The target is a periplasmic chaperone from Haemophilus influenzae HK1212.

Target sequence: MLDIPPKPSKAFLESNQNFLQFAVRSRLKFFYRPENLPMKPEEAYKMVRWQAVSNGVNVNNPTPYYLSYVSAEVNRTPLKKVRMVAPFSQAVFEGKGTHKGDKLKWYLVNDYGGDSTGEAVLQ

Starting nanobody, numbered sequentially along the chain: EVQLVESGGGVVQPGGSLRLSCVASRIDFENVAMAWYRQTPGNQRDWLATILSDGSALYADSVKGRFTVSRDNAKNTVYLQMNSLRPEDTALYYCRDLVDKYWGQGTLVTVSS

Structure prediction before any mutation:
């Protein structure tokens, strides 16, 4: 069972119209960065799920962090359309010949000028 | 091979503004994350800002609110708009291709009264 909170309701978003306009312009990351986040960023990287799909790799971010991916590769081949993955969101990083069990290497940057690298196995 | 050419540096008074440019010679620029760094003599290069391929931007606390990074993929160019400049912003400014790990040669910014 995943302990991921649901997306904000439509009523909540409408009741905070001025704040929502600010959050949209700021790509929402200021709104969802409280001091007391439930986990460290390094632990969040390990929760990301990487799934082989027909046009590449689906990246599922079940965490409250923005994950600013710079690059990712499978079988020594760089994926394309690598991008930031918002909290509780998914994206497809494009590539050919990706299969379940393949090893993926990822590289991201954080909000403090640091970076992290890691590996995953495609589900 | 990627070449990165920075420009736009110069001498400016405190409180002034400069816009730096970095032109990249690569054909898939729209898929590349780029960053700006600066370096003073005897120190490590300090990260300032990153712009991801989708235009999302990240900033160091020291420049947040004063510097803005942007990109023009049609021109293979990344910009750093620097406002409210201070003497401590004096440095050699570099752009970097974060995917292939290339650095430019730098452009000098001097902030002095």
């Amino acid at each position: 069972m995943l302990d991921i909170p649901p997306k904000p309701s439509k009523a909540f978003l409408e009741s905070n119209q001025n704040f929502l306009q600010f959050a949209v312009r700021s790509r929402l990351k200021f709104f969802y960065r409280p001091e007391n986040l439930p986990m460290k960023p390094e632990e969040a990287y390990k929760m990301v799920r990487w799934q082989a799909v027909s046009n590449g790799v689906n990246v599922n971010n079940p965490t409250p962090y923005y994950l600013s991916y710079v690059s990712a590769e499978v079988n020594r081949t760089p994926l394309k359309k690598v991008r930031m993955v918002a909290p509780f969101s998914q994206a497809v990083f494009e590539g050919k010949g990706t299969h379940k069990g393949d090893k993926l290497k990822w590289y991201l940057v954080n909000d403090y000028g640091g970076d992290s690298t890691g590996e995953a196995v495609l589900q | 091979e990627v070449q990165l050419v920075e420009s736009g540096g110069g001498v400016v008074q405190p409180g002034g503004s400069l816009r730096l440019s970095c032109v990249a010679s690569r054909i898939d620029f729209e898929n590349v994350a780029m960053a700006w760094y600066r370096q003073t003599p005897g120190n490590q290069r300090d990260w300032l800002a990153t712009i991801l391929s989708d235009g999302s931007a990240l900033y160091a606390d020291s420049v947040k609110g004063r510097f803005t990074v942007s990109r023009d993929n049609a021109k293979n160019t990344v910009y750093l708009q620097m406002n409210s400049l201070r003497p401590e912003d004096t440095a050699l400014y570099y752009c970097r291709d974060l995917v292939d790990k290339y650095w430019g040669q730098g452009t000098l910014v001097t902030v002095s009264s």

All structures and binding effects described here come from computation rather than measurement.

Candidate 1 carries S56Q in CDR2, where the serine rests against the target's M84. The mutation is expected to leave binding about as it is. Glutamine still meets M84, and in a shifted pose the binder's N31 hydrogen-bonds to the backbone of target K81 while its V99 reaches target V70 and S71. These contacts bring no clear advantage, and the starting design remains the template, the best design so far.

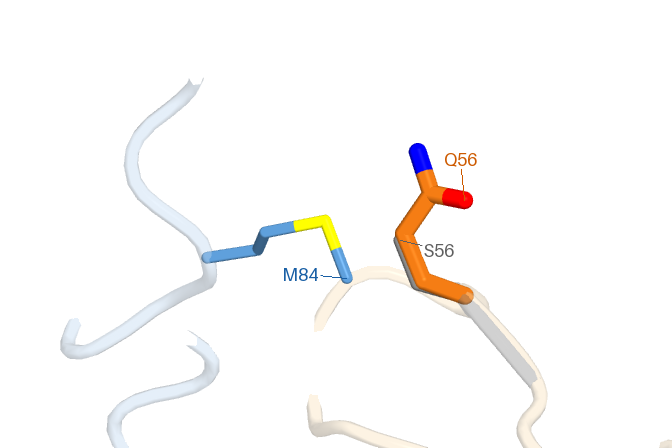
S56Q beside target M84, with the old binder laid onto the new pose; in the close-ups the old side chain is gray, the new one orange and target residues blue. In every panel, a dashed line is a polar contact in that particular model; the text goes by what most predictions agree on, which may be fewer bonds.

Candidate 2 makes S53A, replacing a CDR2 serine that hydrogen-bonds to the backbone of target V82. Computationally, this binder compares very favorably with the template, and it takes over that role. Alanine only grazes V82, but the neighboring binder residue D54 gains a hydrogen bond to the backbone of target M84. Removing the hydroxyl may let the loop settle into a better arrangement.

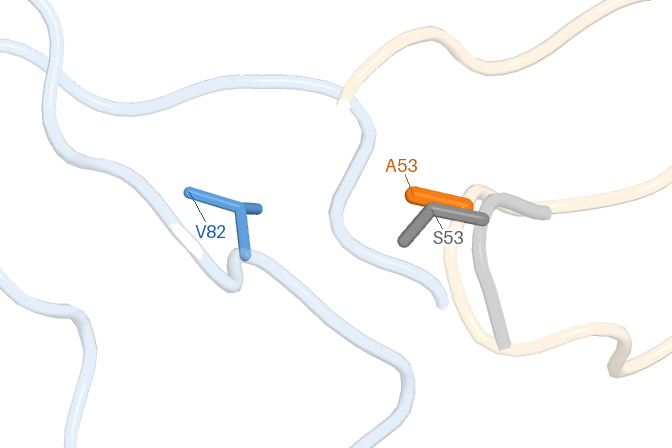
S53A beside target V82.

Candidate 3 introduces D100N at a CDR3 position with no lasting hold on the target. Relative to the template, the mutation strengthens the predicted association, and it is carried forward. Asparagine makes no stable contact either, but the adjacent V99 now leans on target V70. The benefit is probably indirect, perhaps because losing the negative charge changes how CDR3 sits.

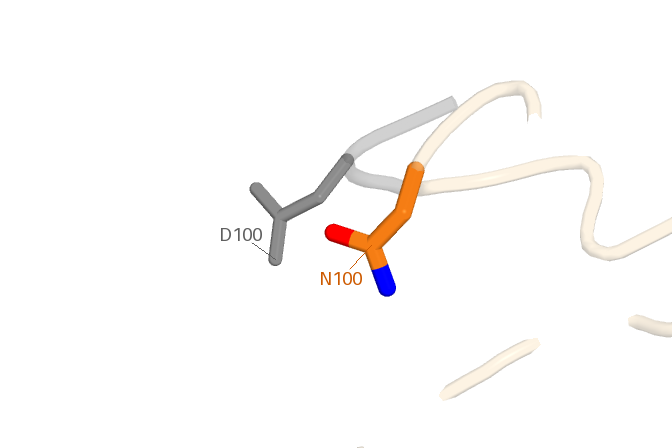
D100N, with no target residue near enough to draw.

Candidate 4 has A57T, at a CDR2 alanine that does not engage the target. The predicted effect on binding is about neutral, so the template stays. Threonine also keeps clear of the target, which may explain why its added bulk and hydroxyl matter little.

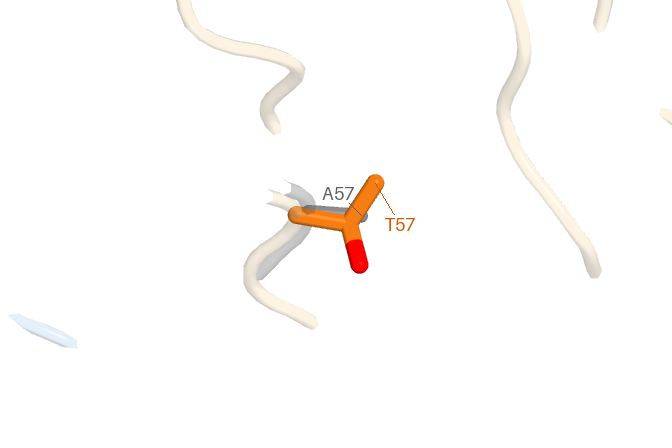
A57T, with no target residue in drawing range.

Candidate 5 combines D28P in CDR1 with T50I in CDR2. The aspartate forms a salt bridge with target K80, and the threonine brushes target V109. After both mutations, the binder is predicted to show a large loss of affinity, and neither is kept. No reliable binding arrangement emerges. Proline removes a charge and restricts the backbone, while isoleucine adds bulk near the target, but their effects cannot be separated.

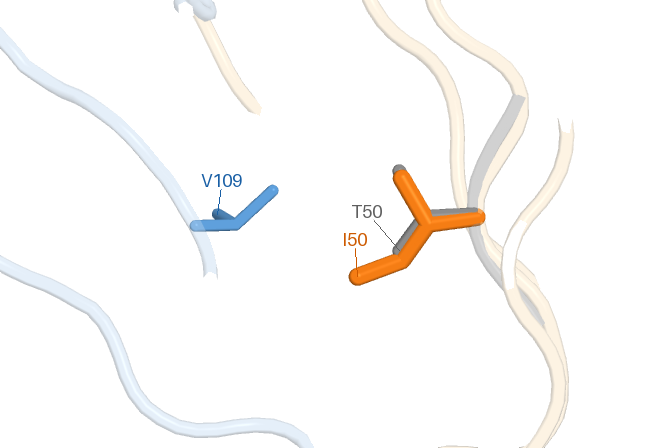
T50I near target V109, with the variant laid onto the earlier design's pose.

Candidate 6 makes D54T. In the template, this CDR2 aspartate lies against target R83, forms a salt bridge with it and hydrogen-bonds to the backbone of M84. The mutation is expected to weaken binding greatly and is dropped. The pose shifts, leaving threonine in only faint contact with target V82 and R83. A neutral side chain cannot supply the charge pairing that probably anchors this loop.

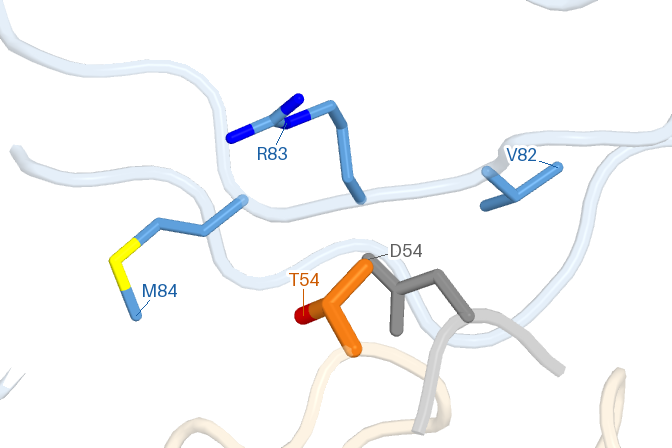
D54T with target V82, R83 and M84.

Candidate 7 carries K101I, changing a CDR3 lysine that just reaches target Y107. In the computation, it binds far less favorably than the template and is set aside. Isoleucine has no persistent contact with the target. The loss of so light a touch does not explain so large an effect.

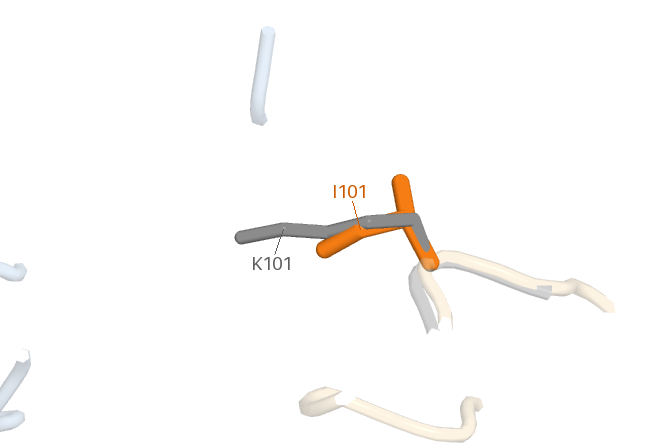
K101I, with the old binder laid onto the new pose and no target residue close enough to draw.

Candidate 8 pairs V32S, at a CDR1 position without a stable target contact, with S56N, where serine meets target M84. Together they strengthen the predicted association, giving a new template that also retains S53A and D100N. S32 stays off the target and N56 keeps the M84 contact. The binder's framework K64 now comes near target K7, a like-charge approach that would ordinarily be unfavorable. The contacts do not account for the gain, and neither mutation can be credited alone.

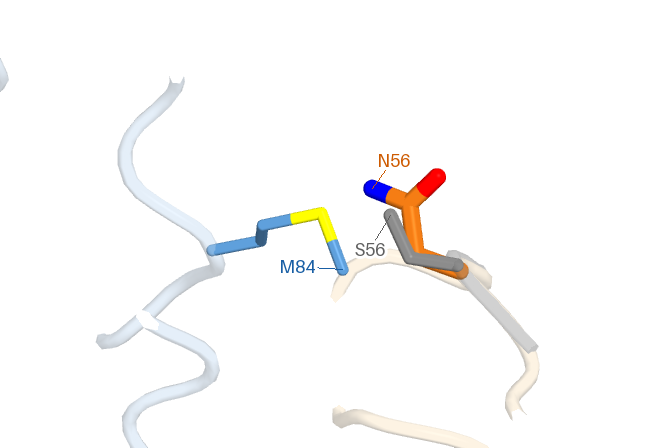
S56N beside target M84.

Candidate 9 introduces A53V, where the CDR2 alanine lightly touches target V82. The modelled effect is much weaker binding, so alanine stays. Valine makes the same marginal contact, gaining nothing from its extra carbons. Since alanine outperforms both serine and valine, the position seems to suit a side chain that is both tiny and nonpolar.

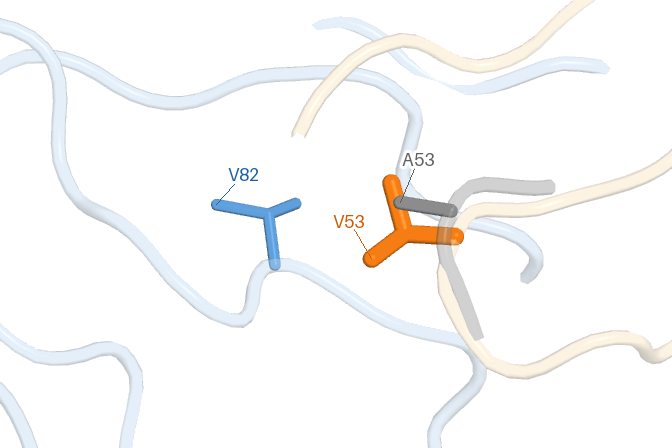
A53V beside target V82.

Candidate 10 makes L58P. This CDR2 leucine skims a broad patch of the target: S68, M84, V109, N110 and D111. With the mutation, predicted affinity falls far below the template's, and the change is discarded. Proline retains only light contact with N110 and D111. Several weak contacts may add up to a useful fit, and proline, lacking a backbone NH, may also distort the binder locally.

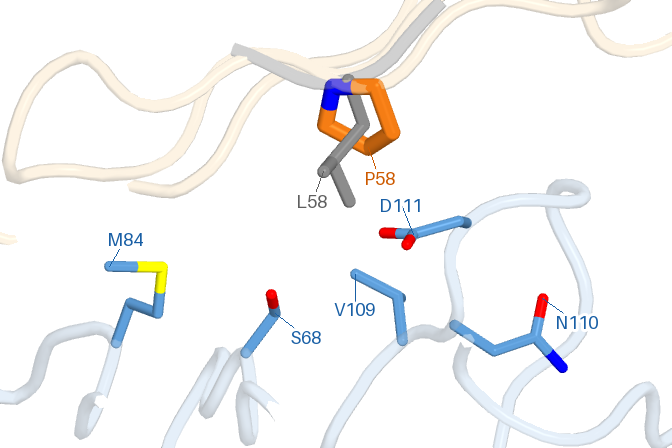
L58P among target S68, M84, V109, N110 and D111.

Candidate 11 carries D54H, replacing the aspartate that pairs with target R83 and bonds to the M84 backbone. Binding is expected to weaken sharply, and the template is unchanged. Histidine lies against target K81 and R83 but makes neither the salt bridge nor the hydrogen bond. As with threonine, the result suggests that this basic stretch of the target calls for a carboxylate.

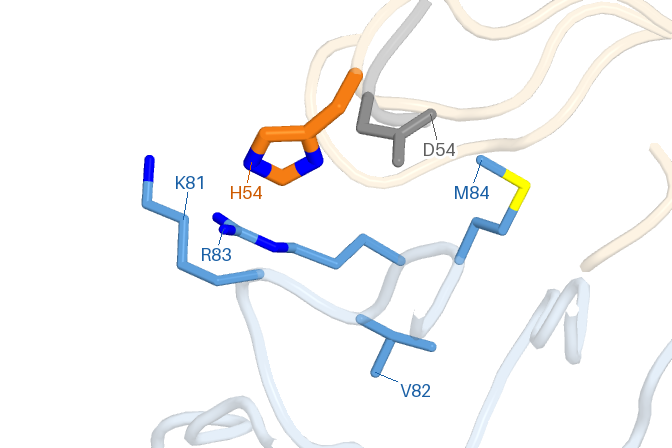
D54H with target K81, V82, R83 and M84.

Candidate 12 has L98Q in CDR3, where leucine sits against target V70. Its computed binding compares unfavorably with the template's, so leucine is retained. Glutamine still reaches V70, the binder's L58 presses more closely on target V109, and its K64 leaves the vicinity of target K7. A polar amide is probably a poorer partner for valine than leucine's hydrocarbon tip.

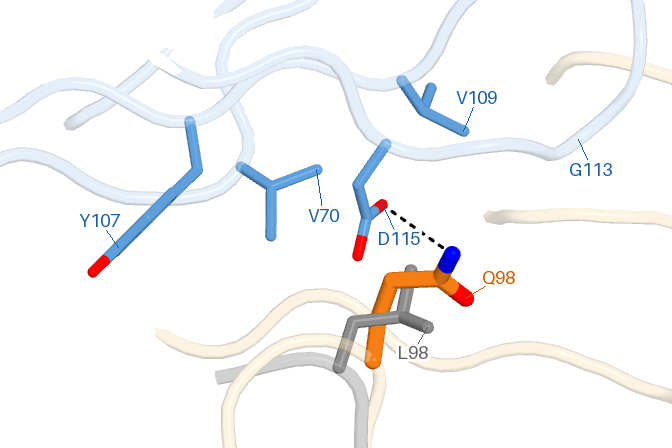
L98Q with target V70, Y107, V109, G113 and D115.

Candidate 13 joins L58K with L98V, altering both the leucine that skims the patch around target V109 and the one against target V70. Relative to the template, the pair greatly weakens the predicted association and is not adopted. K58 lies against target S68, V109 and N110, with a hydrogen bond to S68 and a salt bridge to D111. V98 meets target V70 and Y107, and the like-charge approach to K7 disappears. These attractive-looking contacts may not repay the cost of stripping water from a lysine, though either mutation could be responsible.

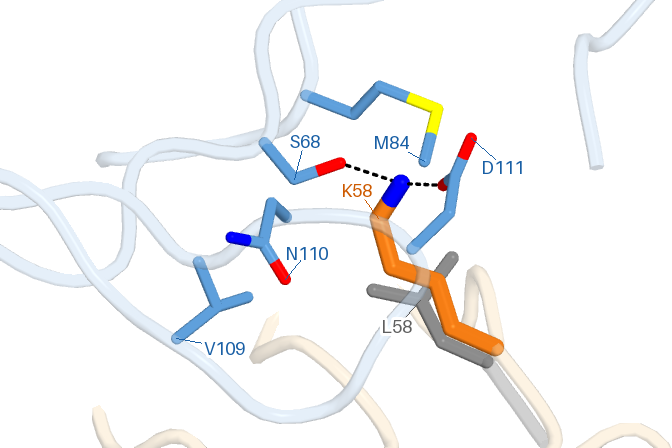
L58K among target S68, M84, V109, N110 and D111.

Candidate 14 makes L52E, at a CDR2 leucine nestled against target S68 and M84. The prediction is a large weakening of binding, and the template stands. The variant yields no dependable pose. A carboxylate would probably be costly to bury beside methionine, even with target R83 nearby.

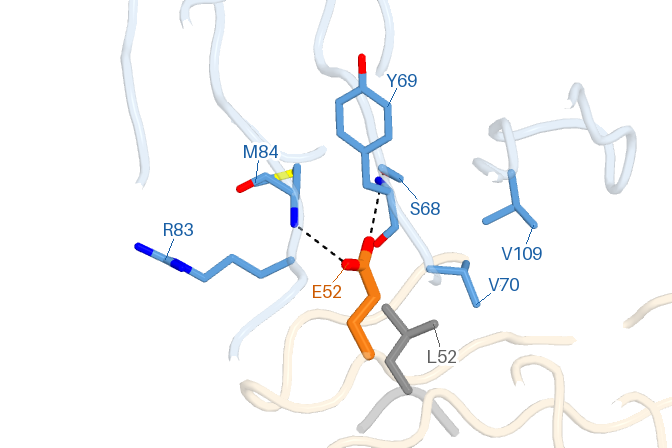
L52E with target S68, Y69, V70, R83, M84 and V109.

Candidate 15 combines D28Y with L58H. In the current template, D28 only grazes target K80, while L58 lightly spans the patch from target S68 to D111. After these mutations, the binder is predicted to lose much affinity, so both are left behind. Y28 finds no regular partner, H58 hydrogen-bonds to target S68 and D111, and binder K64 moves away from target K7. New polar bonds at position 58 again accompany a loss, but the second mutation prevents a firm attribution.

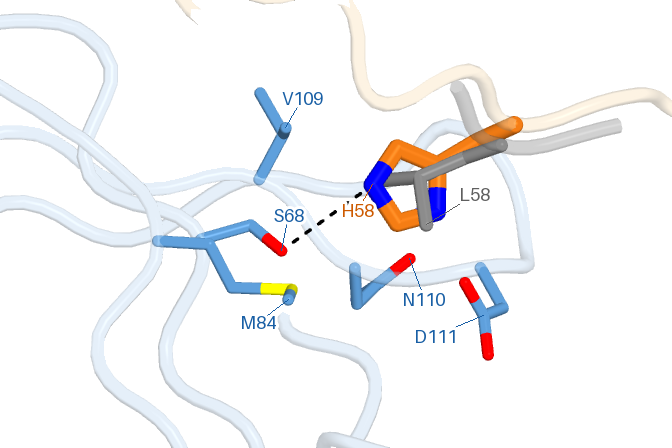
L58H among target S68, M84, V109, N110 and D111.

Candidate 16 introduces L52W in place of the leucine against target S68 and M84. It is expected to weaken binding severely and is not kept. Tryptophan contacts target S68, R83, M84 and V109 and hydrogen-bonds to the Y69 backbone. However, the binder's W47 loses its contact with target Y112, and its D54 loses both its packing against R83 and its bond to the M84 backbone. The large ring appears to gain its contacts by displacing its neighbors.

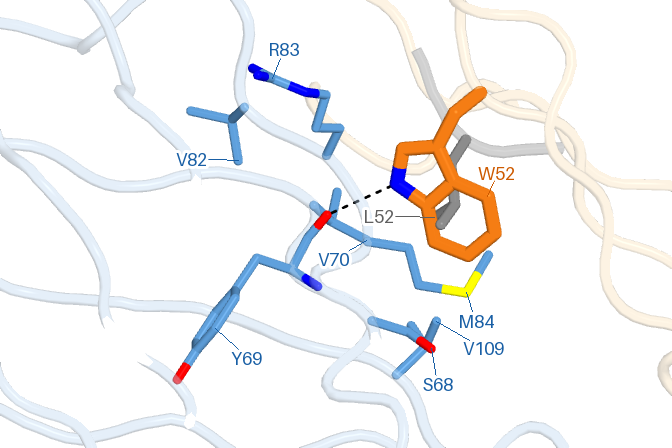
L52W with target S68, Y69, V70, V82, R83, M84 and V109.

Candidate 17 carries A33L in CDR1, where alanine sits against target V70. Computationally, it binds far less favorably than the template, and alanine remains. No trustworthy pose is found. The likely reason is crowding, as a space that fits a methyl group may have no room for leucine.

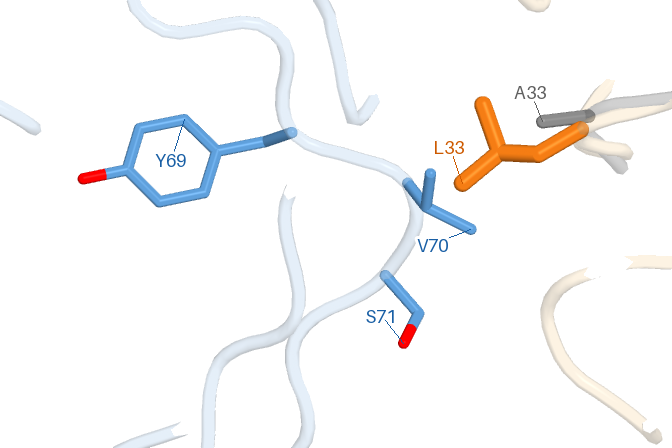
A33L near target Y69, V70 and S71, with the variant laid onto the earlier design's pose.

The best design overall is candidate 8, carrying V32S, S53A, S56N and D100N. It is predicted to bind far better than the starting nanobody, with a confidently modelled interface.

Final sequence: EVQLVESGGGVVQPGGSLRLSCVASRIDFENSAMAWYRQTPGNQRDWLATILADGNALYADSVKGRFTVSRDNAKNTVYLQMNSLRPEDTALYYCRDLVNKYWGQGTLVTVSS

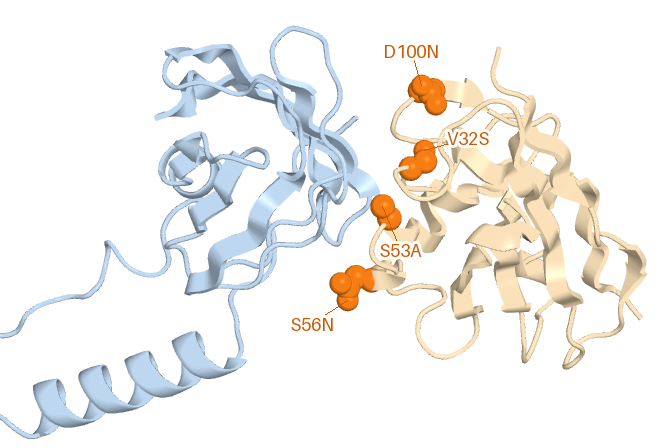
The whole final complex, with the target pale blue, the binder pale orange and side chains that differ from the start shown as orange spheres.

The predictions favor a binder that meets target V70 with closely fitted nonpolar side chains, a small alanine at position 33 and leucine at 98, while V99 rests on target S71. Around target R83 and M84, they favor a medium-sized hydrophobic residue at 52, alanine at 53 and aspartate at 54, which supplies both a salt bridge and a hydrogen bond to the backbone. Position 56 accommodates several neutral polar side chains against M84. The binder's N31 holds target K80 and the K81 backbone, and its framework W47 covers target D111, Y112 and G113, though neither was varied. L58 and K101 are worth keeping despite their light contacts.

The predictions disfavor extra bulk at binder positions 33, 52 and 53, a negative charge at 52, loss of the carboxylate at 54, proline at 58 and a polar amide at 98. In these models, additional contacts are no guarantee of better binding, and the gains come from modest substitutions that preserve the fit around target V70, R83 and M84.